# Shaping a minibinder against HprK-related kinase A

Target, HprK-related kinase A from Rheinheimera (possibly a single domain): MTTSFVLASAPFNFQVNTSGSVLYDQLQQLYPSSVLQSTPASDIVDFQIDFKKNWLSLSQSYAFKLGQHHFRMTAKPQLLSVFEWGLNWAVSSYQNRYLCIHAAVLEKSGISLILPAPPGSGKSTLCALLMLSGWRLLSDEHCLIDPQTGLILPFVRPISLKNRSIAVLNQRYAKNIVQCVVPDTFKGTIGYLPPTAESWQLMHQPVQPAYVIFPKYNANVAATEFSGIAQSQLFMQLAVNCFNYTVLAEVGFETLGRLVKQVVGIRLEYADTDEALQLIAELD

Starting binder: MSDEILAEEIRRTPWQINPQGELFRLVLIIRRLKEVTILTAQFWRLDPDGTETKLGEEIFTDPNEN

Predicted starting complex, target first:
């Protein structure tokens, strides 16, 4: 049995064909019906995805296929996490309309935050905490910059949380705020935090870049520290976090240069998460 | 402001290939003057005939720390 739907996660429409109905049922827990569409609202398709069971495989693996490109993975308890990773892969590797920085993005009252995601940074946990404290989510993983306007485009999807971060969030706010928790995935235990209603309502509204914040948790600091980042360091740090910098060539280089000249770069070192959130909320 | 260069460092990233087979790199020229440090970031392509072409340049000026 094949299930077909459109995931209209602006700025992209993903047409998905998948085996069975389990994935669709899981996505319904995370995405509103205006985004997860069984009857497409538009004929525009940016990505055509087949995520189907390989009936000839002994492991009964799924193949995530995007045109001529594909990967296979055993999707036993991890069907949703493999699919969500596949969407990340599609955007990171195969869209080149926008400069794509590996970063979370949030906005409140016209103030935008770009949180680049170097490995091990705790970015998704901070992103989730900011969203739950009143910042609308633009993206957990993909900061999309339109080269023509310099604006950040939302790409609103559930925040992916791993391992201890799931417990941190559930203890802080309420049991079960992290949804669709799956143990023993290829990335450990994974769960998803649905975006807030405001995040979905504003999913078509771009923002001006304002701040780039590099967070660093350090249990040994006595107080939260904001310090400025020189533009030269900011340029180099953002360049290494771009997925498609060289594919966009001169356009990508110019877009990144303009971004760096627009924003204020900040190092944030903290031990007390509430103190850090409060200081971020005071940015103007 | 000072026009005298007190120190200069040039860093080159490795050539990186994109999906179209084109080779690119950054060249970072870091010049320390008396009161400021200037980074000139250049974006380069290596053409199939071995010619190197500068596609773009950005200049950043930062006050020296002290």
């Amino acid at each position: 049995m094949t299930t077909s739907f459109v995931l209209a996660s602006a700025p992209f429409n993903f047409q998905v064909n998948t085996s069975g109905s389990v994935l669709y049922d899981q996505l319904q827990q995370l995405y509103p019906s205006s985004v997860l569409q069984s009857t497409p609202a538009s004929d525009i398709v940016d990505f055509q995805i087949d995520f189907k069971k390989n009936w000839l495989s002994l492991s009964q693996s799924y193949a995530f296929k995007l045109g001529q490109h594909h990967f296979r993975m055993t999707a036993k308890p991890q069907l949703l996490s493999v699919f969500e990773w596949g969407l990340n892969w599609a955007v990171s590797s195969y869209q080149n309309r926008y400069l794509c920085i590996h970063a979370a993005v949030l906005e409140k009252s016209g103030i935008s935050l770009i949180l680049p995601a170097p490995p091990g940074s705790g970015k998704s946990t901070l992103c989730a905490l900011l969203m739950l404290s009143g910042w609308r989510l633009l993206s957990d993983e993909h900061c999309l910059i339109d080269p023509q306007t310099g604006l950040i485009l939302p790409f609103v999807r559930p925040i992916s949380l791993k391992n201890r971060s799931i417990a941190v969030l559930n203890q802080r706010y309420a049991k079960n705020i992290v949804q669709c928790v799956v143990p023993d995935t290829f990335k450990g235990t994974i769960g998803y935090l649905p975006p807030t209603a405001e995040s979905w309502q504003l999913m078509h509204q771009p923002v001006q870049p304002a701040y780039v914040i590099f967070p660093k948790y350090n249990a040994n600091v006595a107080a939260t520290e904001f310090s400025g980042i020189a533009q030269s360091q900011l340029f180099m740090q953002l360049a290494v976090n771009c997925f498609n910098y060289t594919v966009l060539a001169e356009v990508g280089f110019e877009t990144l240069g303009r971004l760096v000249k627009q924003v204020v770069g900040i190092r944030l070192e903290y031990a007390d998460t509430d103190e850090a959130l409060q200081l971020i909320a005071e940015l103007d | 402001m000072s026009d005298e260069i007190l120190a200069e460092e040039i860093r080159r990233t490795p050539w990186q290939i994109n999906p179209q087979g084109e080779l690119f790199r950054l060249v970072l020229i870091i010049r320390r003057l008396k009161e400021v440090t200037i980074l000139t970031a250049q974006f380069w392509r290596l053409d199939p005939d071995g010619t190197e072409t500068k596609l773009g340049e950005e200049i950043f000026t930062d006050p020296n720390e002290n």

The site is mostly helical and spans target residues Ile229 to Lys261; residues numbered up to 66 are the binder's. Binder strands lie across target Phe235, Met236, Tyr245 and Phe253, with charged Glu250 and Lys261 nearby.

All structures, and all judgments of whether binding rises, falls or holds, come from computation rather than measurement. Each design is compared with the parent sequence, the best so far, which stays in place unless a replacement is stated.

## Edges and centre of the sheet

Problem 1. What do p.Asn18Leu in strand 2 and p.Phe60Tyr in strand 5 do together?

Solution. They give a poorer predicted binder. In the parent sequence, Asn18 meets target Thr246 and Val247, while Phe60 rests against Gln231, Phe235, Val260 and Lys261. The design cannot be placed reliably, so contacts cannot tell us which substitution is responsible.

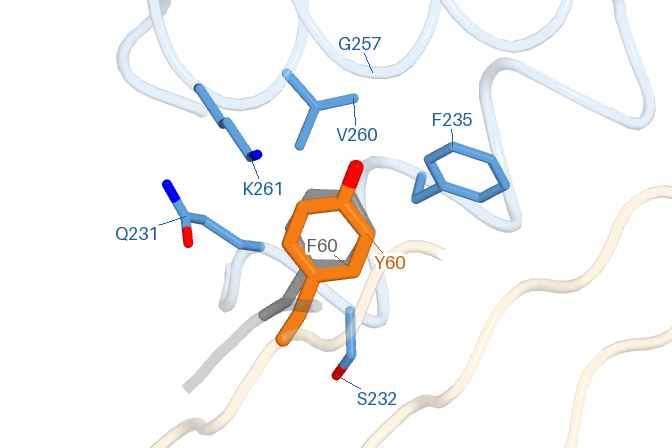
p.Phe60Tyr near target Gln231, Phe235, Val260 and Lys261, with the old side chain gray, the new one orange and target residues blue. The close-ups each come from a single predicted structure, whose polar contacts are dashed; a bond that most other predictions lack is treated as absent in the text.

Problem 2. What follows from p.Asp62Glu in strand 5?

Solution. Predicted binding is about the same. The longer acid keeps the hydrogen bond to the target's Gln231 backbone but gives up those to Ser232. New contacts elsewhere, including binder Ile30 against Ser232, may compensate.

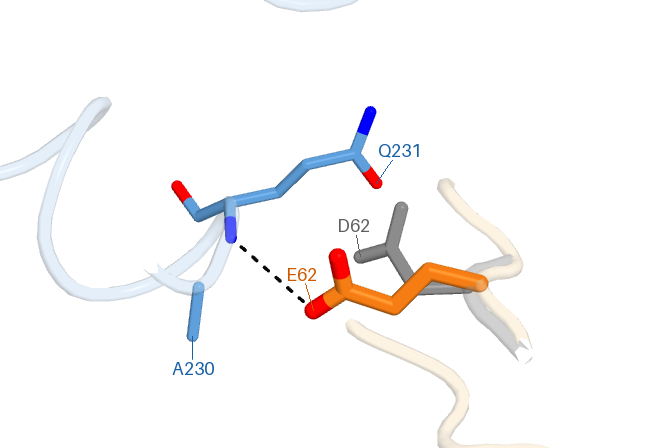
p.Asp62Glu beside target Ala230 and Gln231, with the old binder laid onto the new pose.

Problem 3. How does p.Leu26Met in strand 3 fare with p.Phe43Leu in strand 4?

Solution. The model finds little difference. Met26 adds target Phe235 to Leu26's partners, Tyr245 and Phe253. The smaller Leu43 keeps Ala249 and Phe253 but loses Tyr245 and Glu250, so gain and loss may cancel.

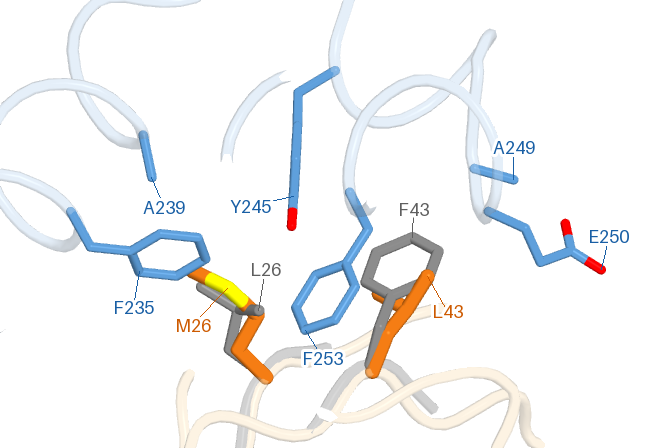
p.Leu26Met and p.Phe43Leu among target Phe235, Tyr245, Ala249, Glu250 and Phe253.

## The helix bearing Phe253 and the patch around Phe235

Problem 4. What does p.Glu58Trp in strand 5 do?

Solution. It makes a far better predicted binder and becomes the parent sequence. Glu58 touches target Phe253 and Gly257 and forms a salt bridge with Lys261. Trp58 trades that bridge for packing along Phe253, Glu254, Gly257, Arg258 and Lys261, plus a hydrogen bond to the Phe253 backbone. Glycine has no side chain, so Gly257 probably leaves room for the broad ring to lie against the helix.

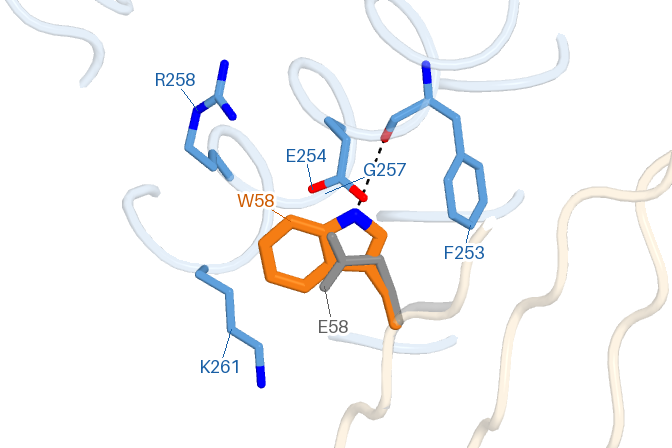
p.Glu58Trp along target Phe253, Glu254, Gly257, Arg258 and Lys261.

Problem 5. What comes of p.Ala41Leu in strand 4 with p.Leu55Met in strand 5?

Solution. By the model, binding is far less likely. Both positions keep their target partners: Phe235 and Phe253 for residue 41, Glu250 for residue 55. However, binder Leu28 loses Phe235 and Met236, suggesting that added bulk disturbs neighbouring packing.

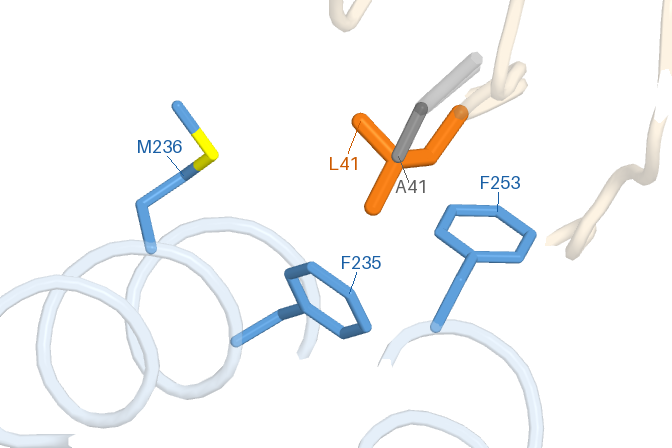
p.Ala41Leu near target Phe235, Met236 and Phe253.

Problem 6. How does the parent sequence respond to p.Gln16Ile in strand 2 and p.Leu39Phe in strand 4?

Solution. The result is a poorer predicted binder. Ile16 cannot make Gln16's hydrogen bond to target Tyr245 and also leaves Thr246. Phe39 adds Met236 to its contacts with Ser232 and Phe235, but binder Leu28 loses Phe235. Either substitution could carry the cost.

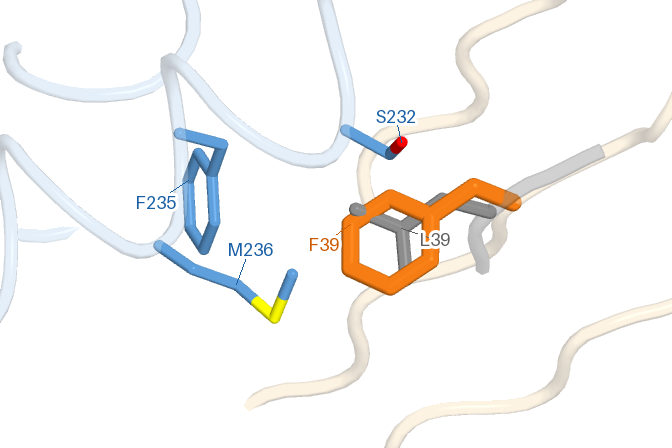
p.Leu39Phe beside target Ser232, Phe235 and Met236.

Problem 7. What about p.Leu28Tyr in strand 3 with p.Glu65Leu in the terminal loop?

Solution. This is a better predicted binder, and both substitutions enter the parent sequence. Tyr28 meets the same target Phe235 and Met236 as leucine, and an aromatic ring may suit these aromatic and sulfur-bearing partners. Residue 65 holds no steady contact before or after, though its contribution cannot be excluded.

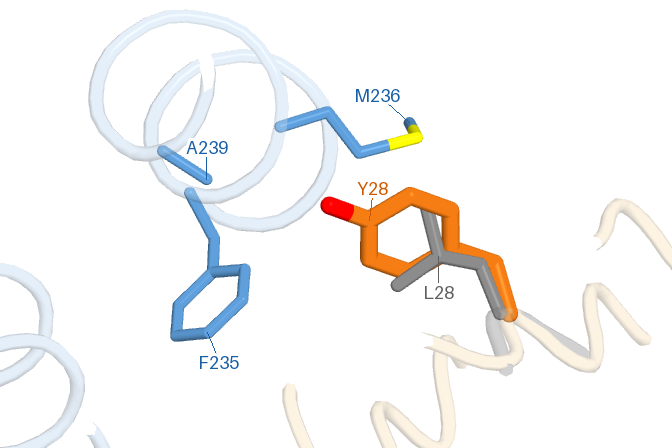
p.Leu28Tyr near target Phe235, Met236 and Ala239.

Problem 8. How do p.Phe60Tyr and p.Asp62Asn combine in strand 5?

Solution. The design is less likely to bind, by the model. Tyr60 keeps phenylalanine's packing and adds a hydrogen bond to the target's Gly257 backbone. Neutral Asn62 bonds to Gln231 but loses aspartate's backbone bonds and its hold on Ala230 and Ser232, a plausible source of the decline.

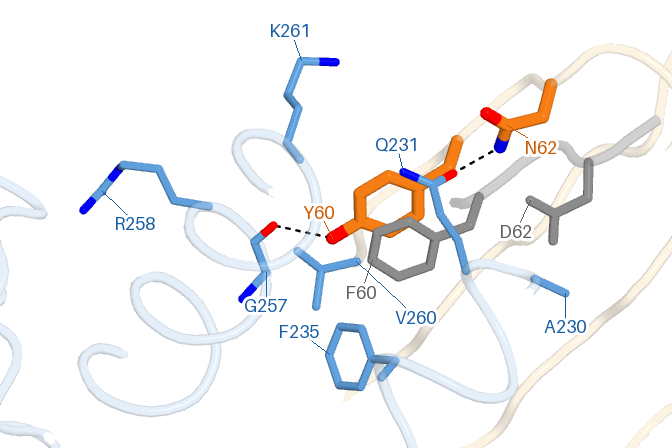
p.Phe60Tyr and p.Asp62Asn near target Ala230, Gln231, Phe235, Gly257 and Lys261.

## The middle strands and their neighbours

Problem 9. What happens with p.Leu39Phe and p.Phe43Tyr, both in strand 4?

Solution. A far poorer predicted binder results. Phe39 reaches target Met236 as well as Ser232, while Tyr43 keeps Ala249, Glu250 and Phe253 but loses Tyr245. The hydroxyl may fit badly here, but Phe39 also appears in unfavorable design 6, so the cause is unresolved.

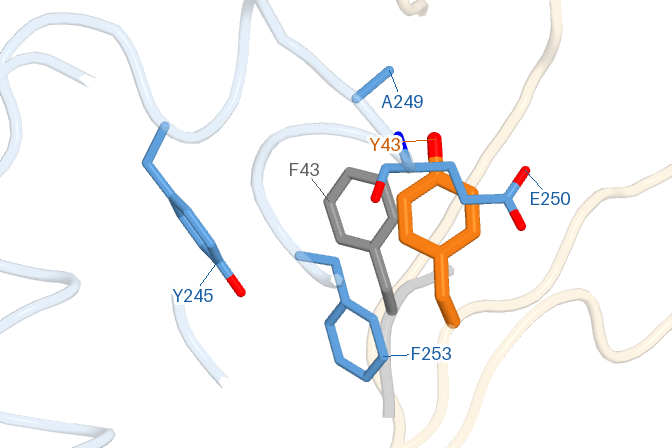
p.Phe43Tyr among target Tyr245, Ala249, Glu250 and Phe253.

Problem 10. What does p.Ala41Leu do alone?

Solution. It leaves the design far less likely to bind, by the model. Leu41 touches target Phe253 as well as Phe235, yet binder Phe24 loses Thr246, Leu26 loses Tyr245 and Tyr28 loses Phe235. Leucine probably props the sheet away from the target, which could also explain design 5.

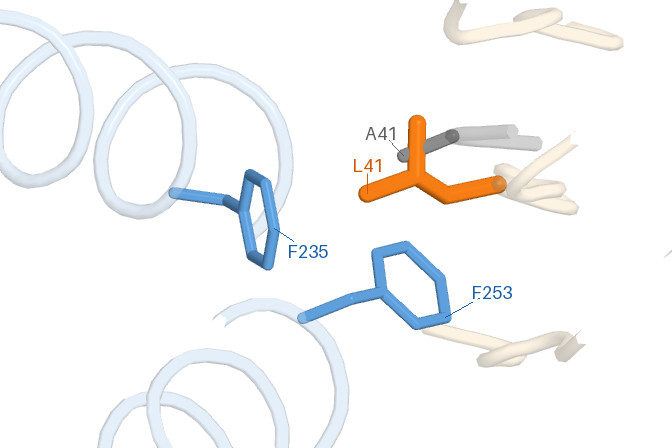
p.Ala41Leu beside target Phe235 and Phe253.

Problem 11. How do p.Gln16Leu and p.Tyr28Trp fare?

Solution. Together they make a far poorer predicted binder. Leu16 still touches target Thr246 but has no polar group. Trp28 keeps Met236 and loses Phe235, so the larger ring may fit poorly; the two effects are not separated.

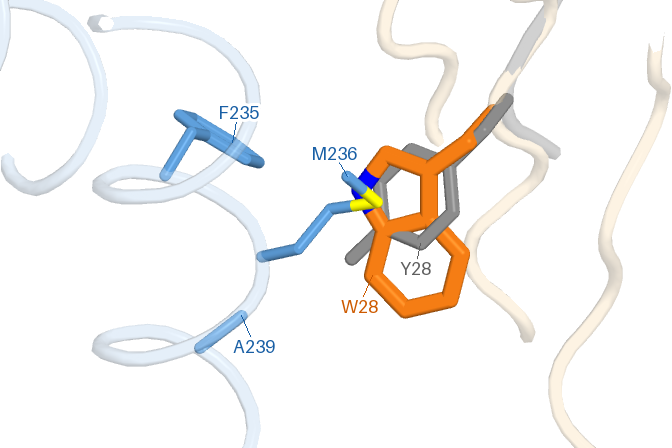
p.Tyr28Trp near target Phe235, Met236 and Ala239.

Problem 12. What if p.Gln16Leu is paired with p.Leu26Ser?

Solution. The model rates binding less likely. Leu16 only grazes target Thr246. Small, polar Ser26 loses Phe253 and scarcely reaches Tyr245, probably leaving a gap where leucine covers these rings.

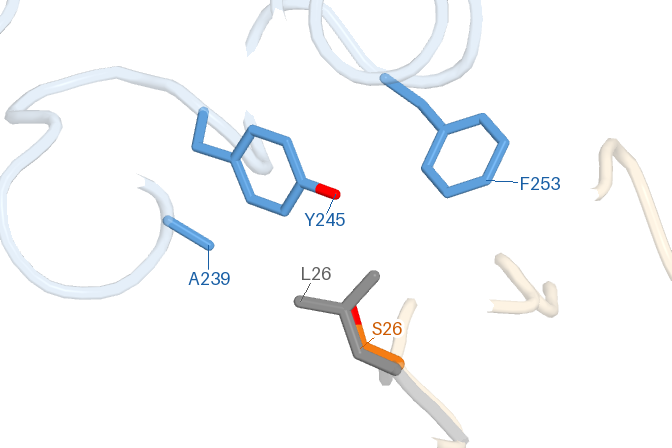
p.Leu26Ser near target Ala239, Tyr245 and Phe253.

## The rim near Gln231 and Glu250

Problem 13. What is the effect of p.Gln42Val in strand 4 with p.Asp62Thr?

Solution. The design is a far poorer predicted binder. Val42 loses only a faint contact with target Phe253. Thr62 keeps Ala230 but none of the hydrogen bonds to Gln231 and Ser232, which seems the likelier cause.

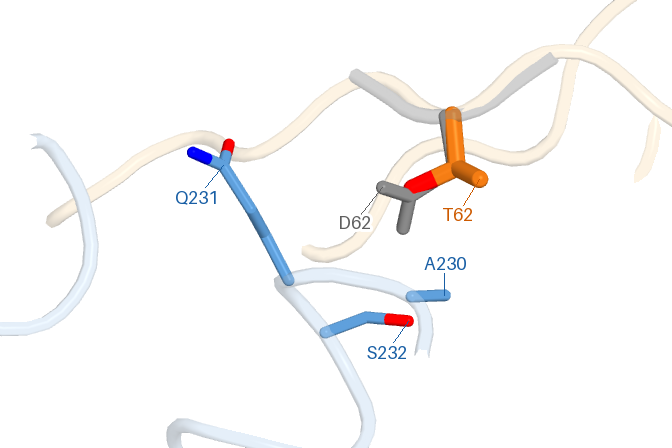
p.Asp62Thr beside target Ala230, Gln231 and Ser232.

Problem 14. How does p.Phe60Tyr fare alongside p.Asp62Glu?

Solution. The pair gives a better predicted binder and is carried forward. Tyr60 adds packing and a backbone hydrogen bond at target Gly257. Glu62 gives up Ser232 but retains Ala230 and the Gln231 backbone bond. Binder Gln16 bonds to Tyr245, while Trp58 loses its Phe253 hydrogen bond and Lys261 contact.

Design 8 differs only in having Asn62, so glutamate is preferred here, perhaps because its charge suits the exposed backbone NH groups at a helix's start. Tyr60 may supply the gain, but it is never tested alone.

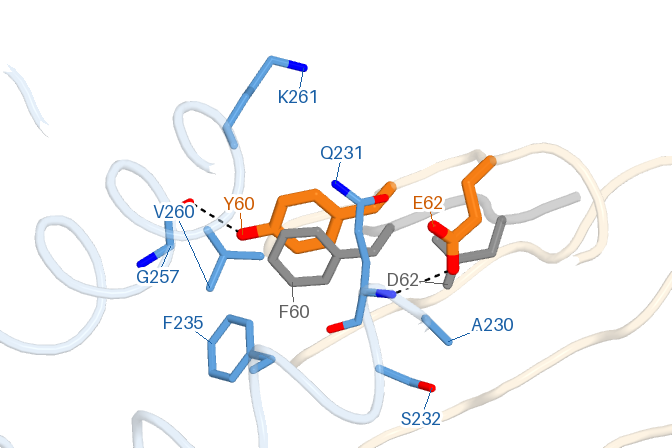
p.Phe60Tyr and p.Asp62Glu near target Ala230, Gln231, Phe235, Gly257 and Lys261.

Problem 15. What does p.Arg45Leu in strand 4 do?

Solution. Binding becomes far less likely, by the model, and no dependable pose emerges. Arg45 only brushes target Glu250, so contacts do not explain a drop this large. Lost charge attraction or an effect on the binder's fold is possible.

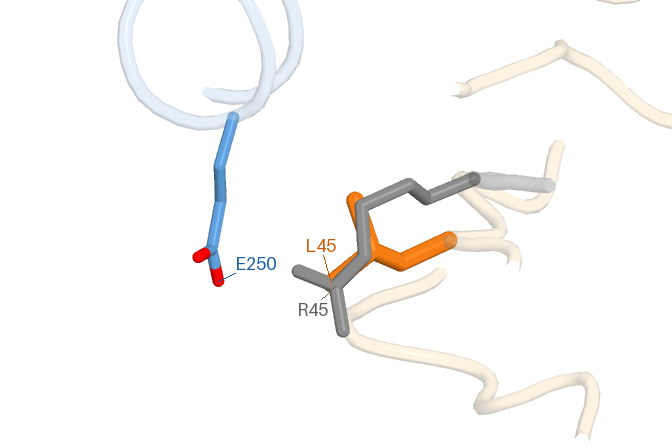
p.Arg45Leu near target Glu250.

Problem 16. What results from p.Tyr28Asn with p.Glu62Gln?

Solution. This is a far poorer predicted binder, with an uncertain placement. The substitutions remove the ring covering target Phe235 and Met236 and the charge beside Gln231. Either loss could matter.

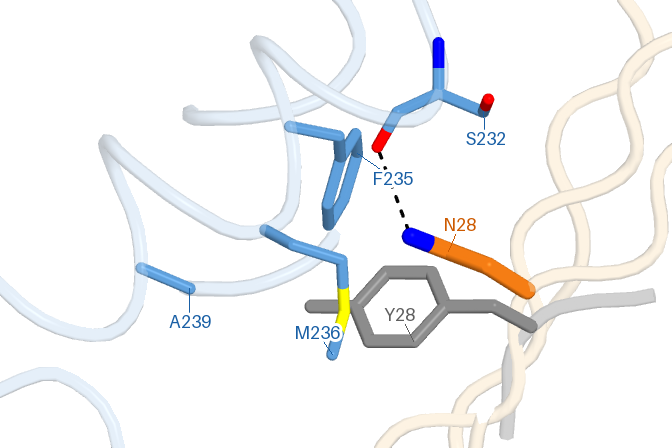
p.Tyr28Asn near target Ser232, Phe235, Met236 and Ala239.

## What the target favors

Design 14 is the best overall, a far better predicted binder than the start, with a confidently modelled interface. It carries p.Leu28Tyr, p.Glu58Trp, p.Phe60Tyr, p.Asp62Glu and p.Glu65Leu, with Leu65 now touching target Ile229 and Ala230.

Final binder: MSDEILAEEIRRTPWQINPQGELFRLVYIIRRLKEVTILTAQFWRLDPDGTETKLGEWIYTEPNLN

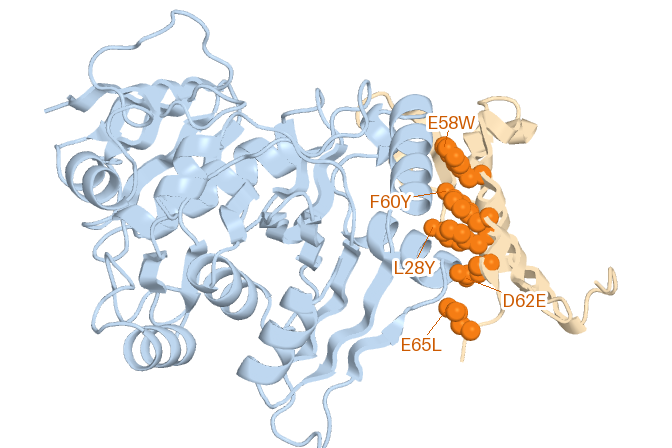
The whole final complex, with the target pale blue, the binder pale orange and side chains that differ from the start as orange spheres.

The predictions favor aromatic cover for the target's helices: Trp58 over Gly257, the clearest single gain, with Tyr60 nearby and Tyr28 on Phe235 and Met236. They favor small Ala41 between larger nonpolar residues, namely Leu26, Leu39 and Phe43, although Met26 with Leu43 is tolerated. At the rim, they favor an acid at 62 bonding to the Gln231 backbone, and keeping polar Gln16 and charged Arg45.

The firmest things to avoid are leucine at 41 and at 45, each tested alone. Evidence from paired substitutions also counts against nonpolar residues at 16, leucine at 18, serine at 26, tryptophan or asparagine at 28, phenylalanine at 39, tyrosine at 43 and neutral residues at 62.